Q: The target, an archaeal putative nucleic acid-binding protein with a PIN domain, ends in a leucine that lies in the binding site. What are the sequences?

Target: MEIADTTVISNFTLINRLDILANTIKLCTTEEVIEELKACAEKGILMFEFDVDIKIISMDDEERLAFLKLTEKFGRGEASCLAIGMHRKVSILTDDFDARRFAQRTGIPVSGTIGVLVNAVDRGIISKEEGNELLNRMIEKGFYSPFETLDQLLL

Starting minibinder: MSAEEIIELIKKANESKSSEDMKKLFDALKGIGELSEEDLDEVLKFILETNGYRNLASFAIANYDPEYMPTFFAVRDLLREYLKR

Co-folded model of the target and the binder:
């Protein structure tokens, strides 16, 4: 299972392809991420009503203590994912630069939207052409990507 | 470094998923072009059989680190050549 934060889920939601994320990984998230996605939906920023199965994970007491400290630097969704990743041997998905650096420094397995797209193409869930089209649409919606195409990252 | 030594680093990095083990693996892979043809084929085959490429890509992409991206591309190119055979 992999725990996706608001940045990754919103990238796929904004282009109406949350199905790709859900089909590529065993998708989990947190109550805090769901709260953030609902708040975005209430503001009309995105539509959060897609019919995909997402397992929602609740923090235990130790994770919640770590979470509270992490909210001093990270948003609540990011902090919840990091807190769970610290205490469980599970990967997190985030596109936030600071969250990714923190995860790497503390040994939390981390990936992001580009990693999901590369994985989906590599497994044949989508074609390379479709993967690049999805990436372009995400960039148009504000995703800051260091790559304009997936081609460099594929075998 | 031998194919056996690099393969042990791949196994350890795949199991631990730690940044430290991935850095050790990438440092060793900087010398991949110096391997004998036989050792190189053994390493490339192991990467493909264990989903090692996906893990290498994930680490290199995570920070887009200029220290490790050239090594990732070198391994990618070698794997592309291997798959043509």
């Amino acid at each position: 299972m992999e725990i996706a934060d608001t940045t990754v889920i919103s990238n796929f939601t904004l282009i109406n392809r949350l199905d790709i994320l859900a089909n590529t990984i065993k998708l989990c998230t947190t109550e805090e991420v769901i709260e953030e996605l609902k708040a975005c939906a209430e503001k009309g920023i995105l539509m959060f009503e897609f019919d995909v199965d997402i397992k929602i994970i609740s923090m235990d007491d130790e994770e919640r203590l770590a979470f509270l400290k992490l909210t001093e630097k990270f948003g609540r969704g990011e902090a919840s994912c990091l807190a769970i990743g610290m205490h469980r041997k599970v990967s997190i998905l985030t596109d936030d630069f600071d969250a990714r650096r923190f995860a790497q420094r503390t040994g939390i397995p981390v990936s992001g939207t580009i990693g999901v797209l590369v994985n989906a193409v590599d497994r044949g869930i989508i074609s390379k052409e479709e993967g690049n089209e999805l990436l372009n649409r995400m960039i148009e919606k504000g995703f800051y990507s260091p790559f304009e195409t997936l081609d460099q990252l594929l075998l | 470094m031998s194919a056996e030594e690099i393969i042990e680093l791949i196994k350890k990095a795949n199991e631990s998923k730690s940044s430290e083990d991935m850095k050790k693996l990438f440092d060793a892979l900087k010398g991949i072009g110096e391997l004998s043809e036989e050792d190189l084929d053994e390493v490339l085959k192991f990467i493909l059989e264990t989903n090692g490429y996906r893990n290498l890509a994930s680490f290199a992409i995570a920070n887009y680190d200029p220290e490790y991206m050239p090594t990732f591309f070198a391994v990618r190119d070698l794997l592309r050549e291997y798959l043509k055979r």

A: That leucine is the target's Leu155. The binder has 85 residues, so all higher numbers belong to the target. Every structure and outcome here is computed, with nothing measured in an assay. Each round edits the working design, the best binder so far.

Q: For predicted binding, is isoleucine 61 to valine an improvement or a regression?

A: Neither, so isoleucine stays. In the binder's fourth helix, Ile61 rests against the target's Ile114 and Leu153, and its backbone hydrogen-bonds to Arg100. Valine loses that bond but keeps both hydrophobic partners and adds Phe147, apparently an even trade.

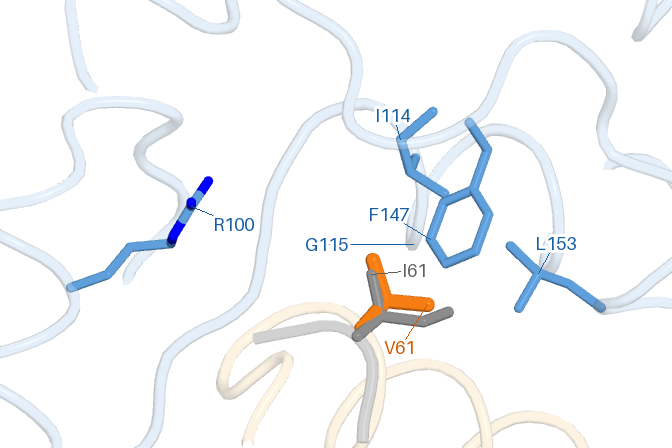
Isoleucine 61 to valine near Ile114, Phe147 and Leu153, with the old side chain gray, the new one orange and target residues blue. The close-ups each come from a single predicted structure, whose polar contacts are dashed; the text counts only contacts that most of the models share.

Q: What does lysine 17 to alanine do to predicted affinity?

A: Nothing meaningful, and the edit is dropped. This loop lysine lies against the target's Pro109, which alanine hardly reaches, so the contact seems to contribute little.

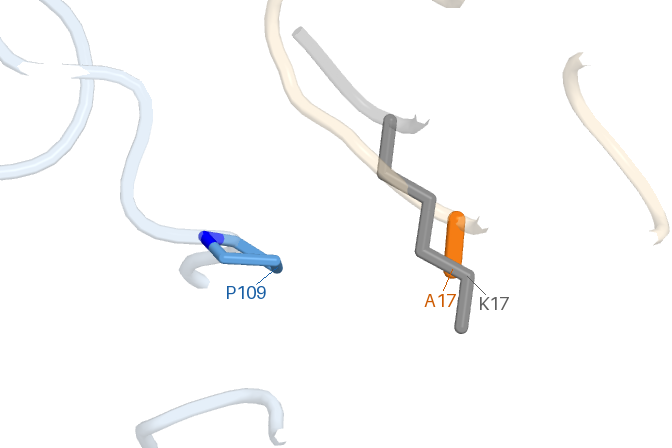
Lysine 17 to alanine beside the target's Pro109.

Q: Which word fits modelled binding with lysine 17 to tyrosine, stronger or weaker?

A: Neither; it is about equal. The ring meets Pro109 as lysine does, with no apparent advantage, and Lys17 remains.

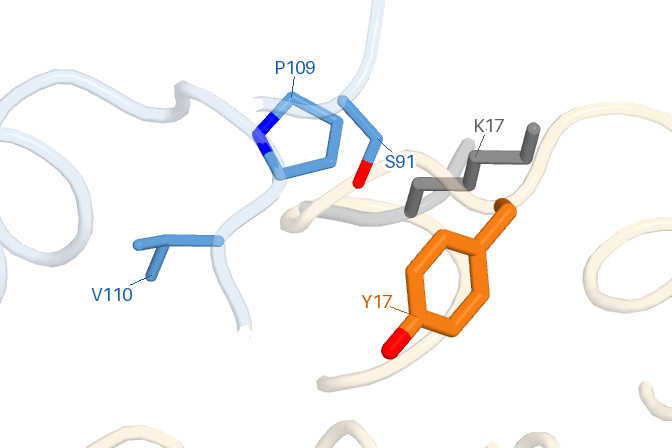
Lysine 17 to tyrosine near the target's Pro109 and Val110.

Q: Does tyrosine 53 to glutamate leave less predicted affinity?

A: Yes, so tyrosine stays. From the fourth helix, Tyr53 touches the target's Leu155 and hydrogen-bonds to the Leu153 backbone. The variant has no reliable modelled placement, but a charge plausibly suits these leucines poorly.

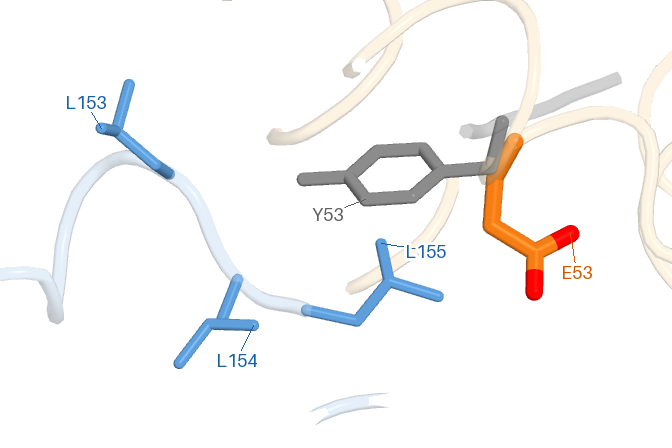
Tyrosine 53 to glutamate by the target's Leu153, Leu154 and Leu155.

Q: Weaker or stronger in the prediction: isoleucine 61 to phenylalanine?

A: Weaker, and it is discarded. Its contacts are too uncertain to read. Since isoleucine and valine both fit against Ile114 and Leu153, the ring may be too bulky.

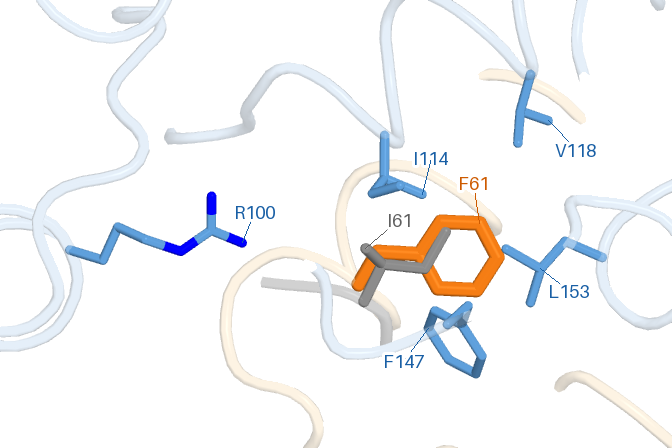
Isoleucine 61 to phenylalanine amid the target's Ile114, Val118, Phe147 and Leu153.

Q: Do serine 58 to isoleucine, isoleucine 61 to valine and tyrosine 64 to glutamine together improve or worsen predicted binding?

A: They improve it, and all enter the working design. In the fourth helix, Ser58 only grazes the target, whereas isoleucine settles against Gly115. Val61 again adds Phe147, while the loop residue Gln64 gives up Phe147 and keeps Pro146. Valine alone is neutral, and no single edit can claim the gain.

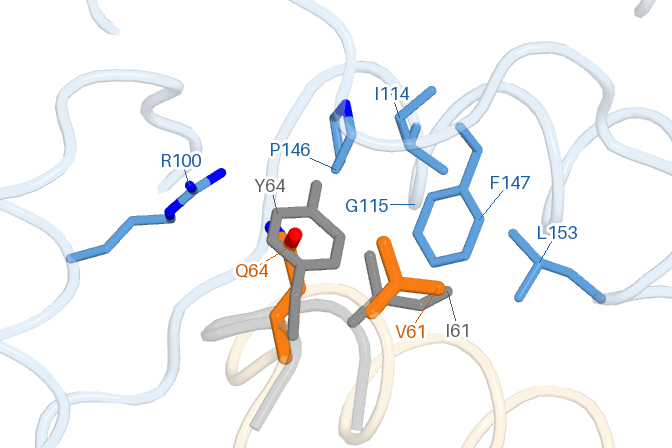
Isoleucine 61 to valine and tyrosine 64 to glutamine near the target's Ile114, Pro146, Phe147 and Leu153.

Q: How does serine 19 to proline affect predicted affinity?

A: It raises it greatly and is kept. Ser19, in the second helix, just brushes the target's Gln104 and Gly107. Proline nestles against both and Ile108, probably helped by its rigid, nonpolar ring.

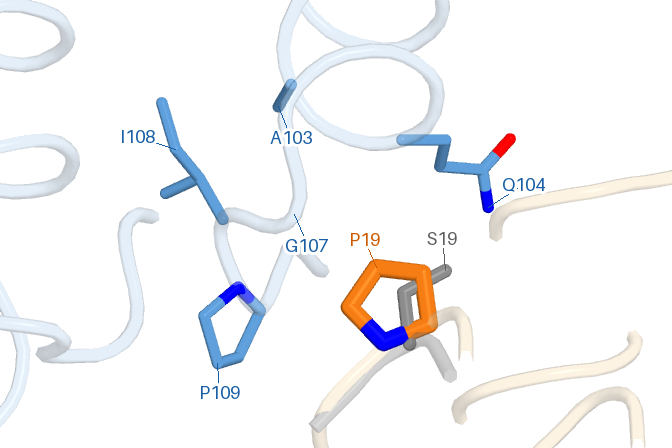
Serine 19 to proline beside the target's Gln104, Gly107 and Ile108.

Q: Is modelled binding stronger or weaker with tyrosine 53 to tryptophan, arginine 54 to lysine and phenylalanine 73 to tryptophan?

A: Much weaker, so none is kept. Trp53 loses the target's Leu154. Lys54 still hydrogen-bonds to Asn119 but lacks arginine's salt bridge to Asp122. In the fifth helix, Trp73 largely gives up phenylalanine's contact with Gln152. Any of these losses could matter.

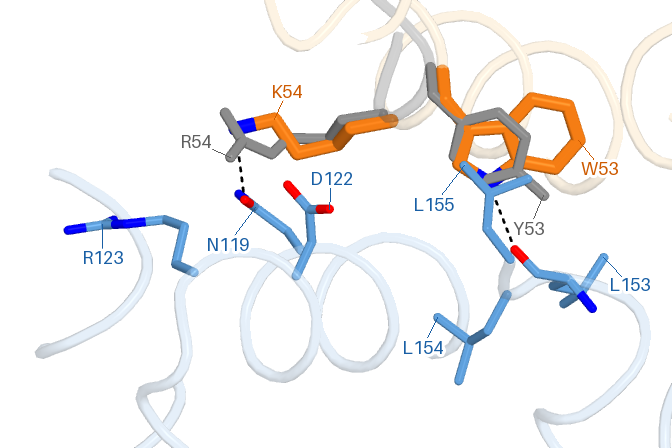
Tyrosine 53 to tryptophan and arginine 54 to lysine near the target's Asn119, Asp122 and terminal leucines.

Q: Do isoleucine 58 to alanine and leucine 83 to arginine cost any predicted affinity?

A: No, it holds level, and the working design stands. Alanine gives up close contact with the target's Ser111 and Gly115, while Arg83, in the fifth helix, meets Leu155 as leucine does. Both positions seem tolerant, unless the effects cancel.

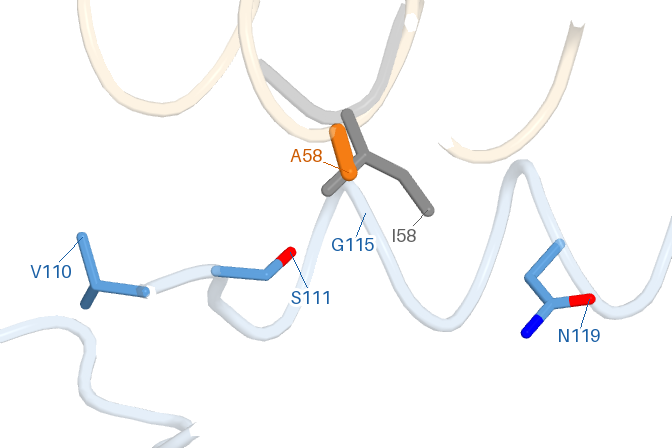
Isoleucine 58 to alanine near the target's Ser111 and Gly115.

Q: Weaker or stronger, as computed: lysine 23 to arginine with asparagine 63 to serine?

A: Stronger, and both carry forward. Lys23, in the second helix, has no lasting contact, but arginine hydrogen-bonds to the backbone of the target's Gln104. Position 63 only skims Gln104 either way. The new bond is the likelier cause, though this round cannot separate the edits.

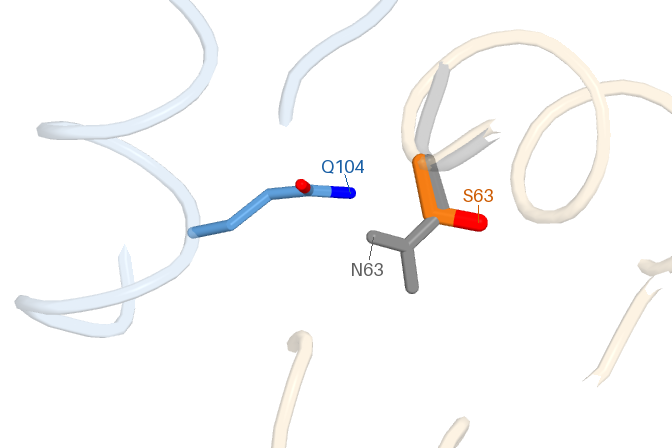
Asparagine 63 to serine beside the target's Gln104.

Q: Is tyrosine 53 to phenylalanine a predicted improvement or a regression?

A: An improvement, and it joins the working design. Removing the hydroxyl costs the bond to the Leu153 backbone, yet the ring keeps all the target's terminal leucines, suggesting that hydrophobic fit matters more. Elsewhere, the binder's Ala62 backbone now hydrogen-bonds to Gln104, and Gln64 to the Phe97 backbone.

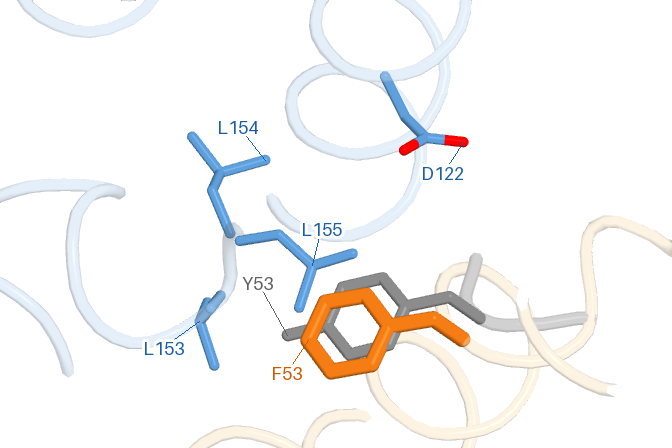
Tyrosine 53 to phenylalanine by the target's Leu153, Leu154 and Leu155.

Q: What do arginine 23 to leucine and phenylalanine 59 to methionine do to expected affinity?

A: They lower it sharply and are dropped. Leucine cannot supply arginine's bond to the target's Gln104, and Met59, in the fourth helix, loses a faint contact with the same residue. The binder's Gln64 also leaves Phe97. Either edit could contribute.

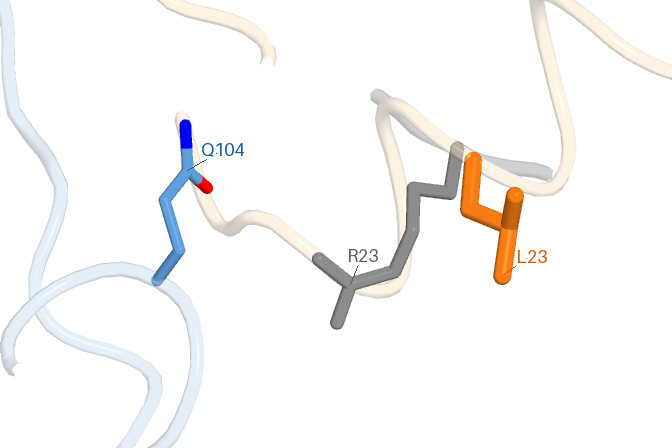
Arginine 23 to leucine near the target's Gln104.

Q: Stronger or weaker: which describes predicted binding with lysine 17 to tryptophan?

A: Far weaker, so lysine stays. Tryptophan presses against the target's Pro109, which lysine now scarcely reaches, but the bonds from Ala62 to Gln104 and Gln64 to Phe97 disappear. Alanine and tyrosine are tolerated in the starting design, so perhaps this larger ring displaces the present binder.

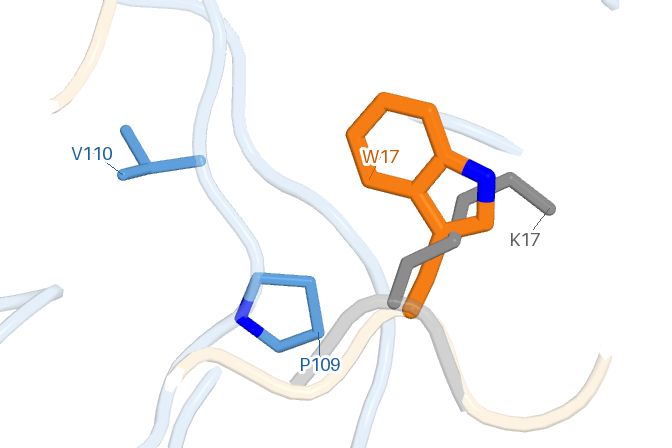
Lysine 17 to tryptophan beside the target's Pro109 and Val110.

Q: Is less predicted affinity retained with arginine 23 to isoleucine and leucine 79 to isoleucine?

A: Yes, and neither is kept. Position 79, in the fifth helix, touches the target's Leu155 either way. Ile23 loses the Gln104 bond, making it the likelier cause, though it is not isolated.

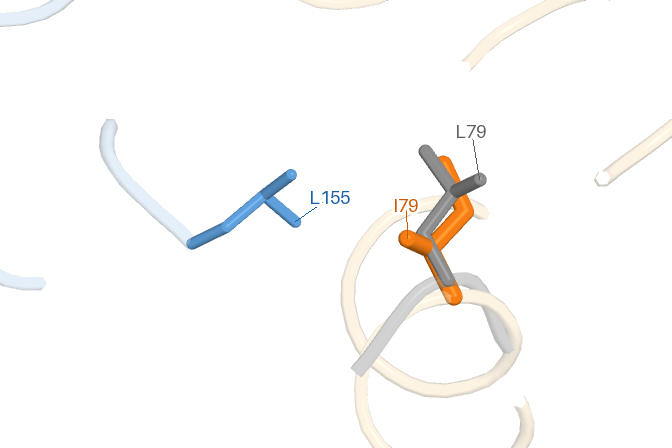
Leucine 79 to isoleucine beside the target's Leu155.

Q: Weaker or stronger in the model: arginine 23 to tyrosine?

A: Much weaker, so arginine remains. Tyrosine merely grazes the target's Gln104, and the bonds from Ala62 to Gln104 and Gln64 to Phe97 go too. This lone edit supports the inference that arginine's long reach and hydrogen-bond donors matter here.

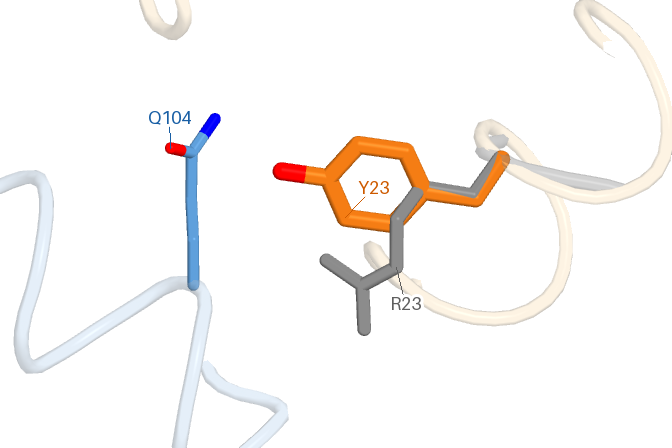
Arginine 23 to tyrosine near the target's Gln104.

Q: For predicted binding, is serine 16 to glutamine a step forward or back?

A: Back, and serine stays. Both side chains, in the first helix, hardly meet the target's Pro109, so local contacts do not explain it. Farther away, Ala62 and Gln64 again lose their hydrogen bonds.

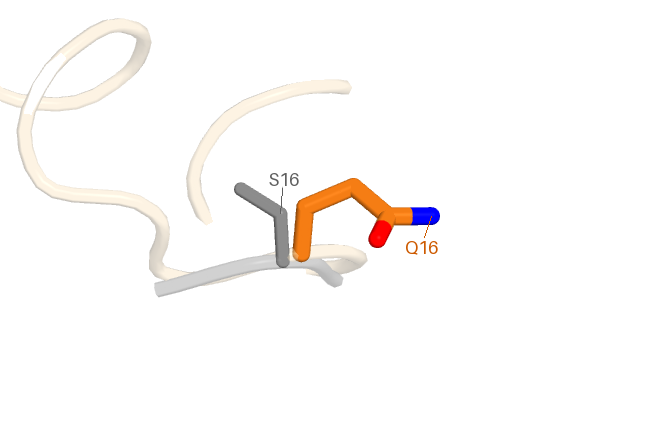
Serine 16 to glutamine, with no target residue close enough to draw.

Q: What happens to predicted affinity with alanine 62 to serine, phenylalanine 73 to valine and leucine 79 to tyrosine?

A: It falls steeply, and all are dropped. Ser62, in the fourth helix, trades nonpolar contact with the target's Val110 for a bond to its backbone. Val73 nearly loses Gln152, while Tyr79 still meets Leu155. The binder's Phe53 also loses Leu153, and Arg80 its bond to Asp151. A loosened hold on the target's tail may outweigh the new bonds, but no edit is isolated.

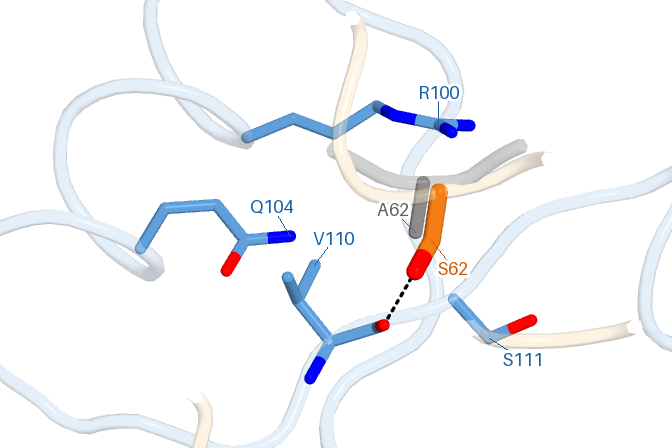
Alanine 62 to serine near the target's Arg100, Gln104, Val110 and Ser111.

Q: Which design is best overall?

A: The working design with Pro19, Arg23, Phe53, Ile58, Val61, Ser63 and Gln64. It is predicted to bind far better than the start, with a confidently modelled interface.

Final sequence: MSAEEIIELIKKANESKSPEDMRKLFDALKGIGELSEEDLDEVLKFILETNGFRNLAIFAVASQDPEYMPTFFAVRDLLREYLKR

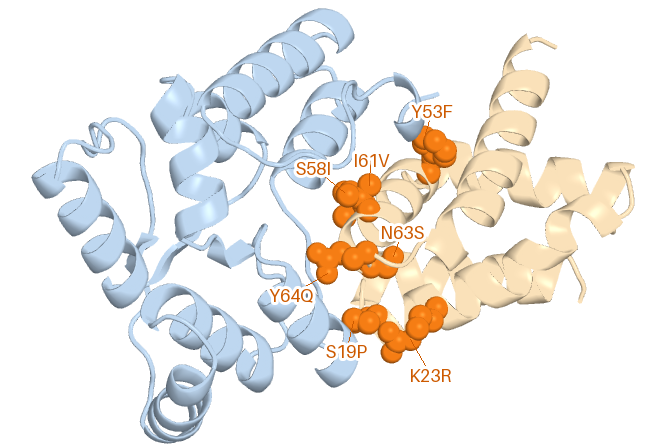
The final complex, target pale blue and binder pale orange, with side chains that differ from the start as orange spheres.

Q: What does this target want from a binder?

A: The predictions favor hydrophobic cover for its terminal leucines, with phenylalanine at binder position 53 and a compact branched side chain at 61. Around the target's Gln104, they favor proline at 19 and arginine at 23 as a backbone hydrogen-bond donor.

The modelled interface also uses the binder's Arg54 against Asp122, Phe73 against Gln152, Leu79 against Leu155, and Arg76 and Arg80 along the tail's backbone, though none is tested alone. Positions 58 and 83 look more forgiving.

The predictions disfavor glutamate at 53, phenylalanine at 61, tryptophan at 17, glutamine at 16 and replacing Arg23 with an aromatic or, less certainly, an aliphatic side chain.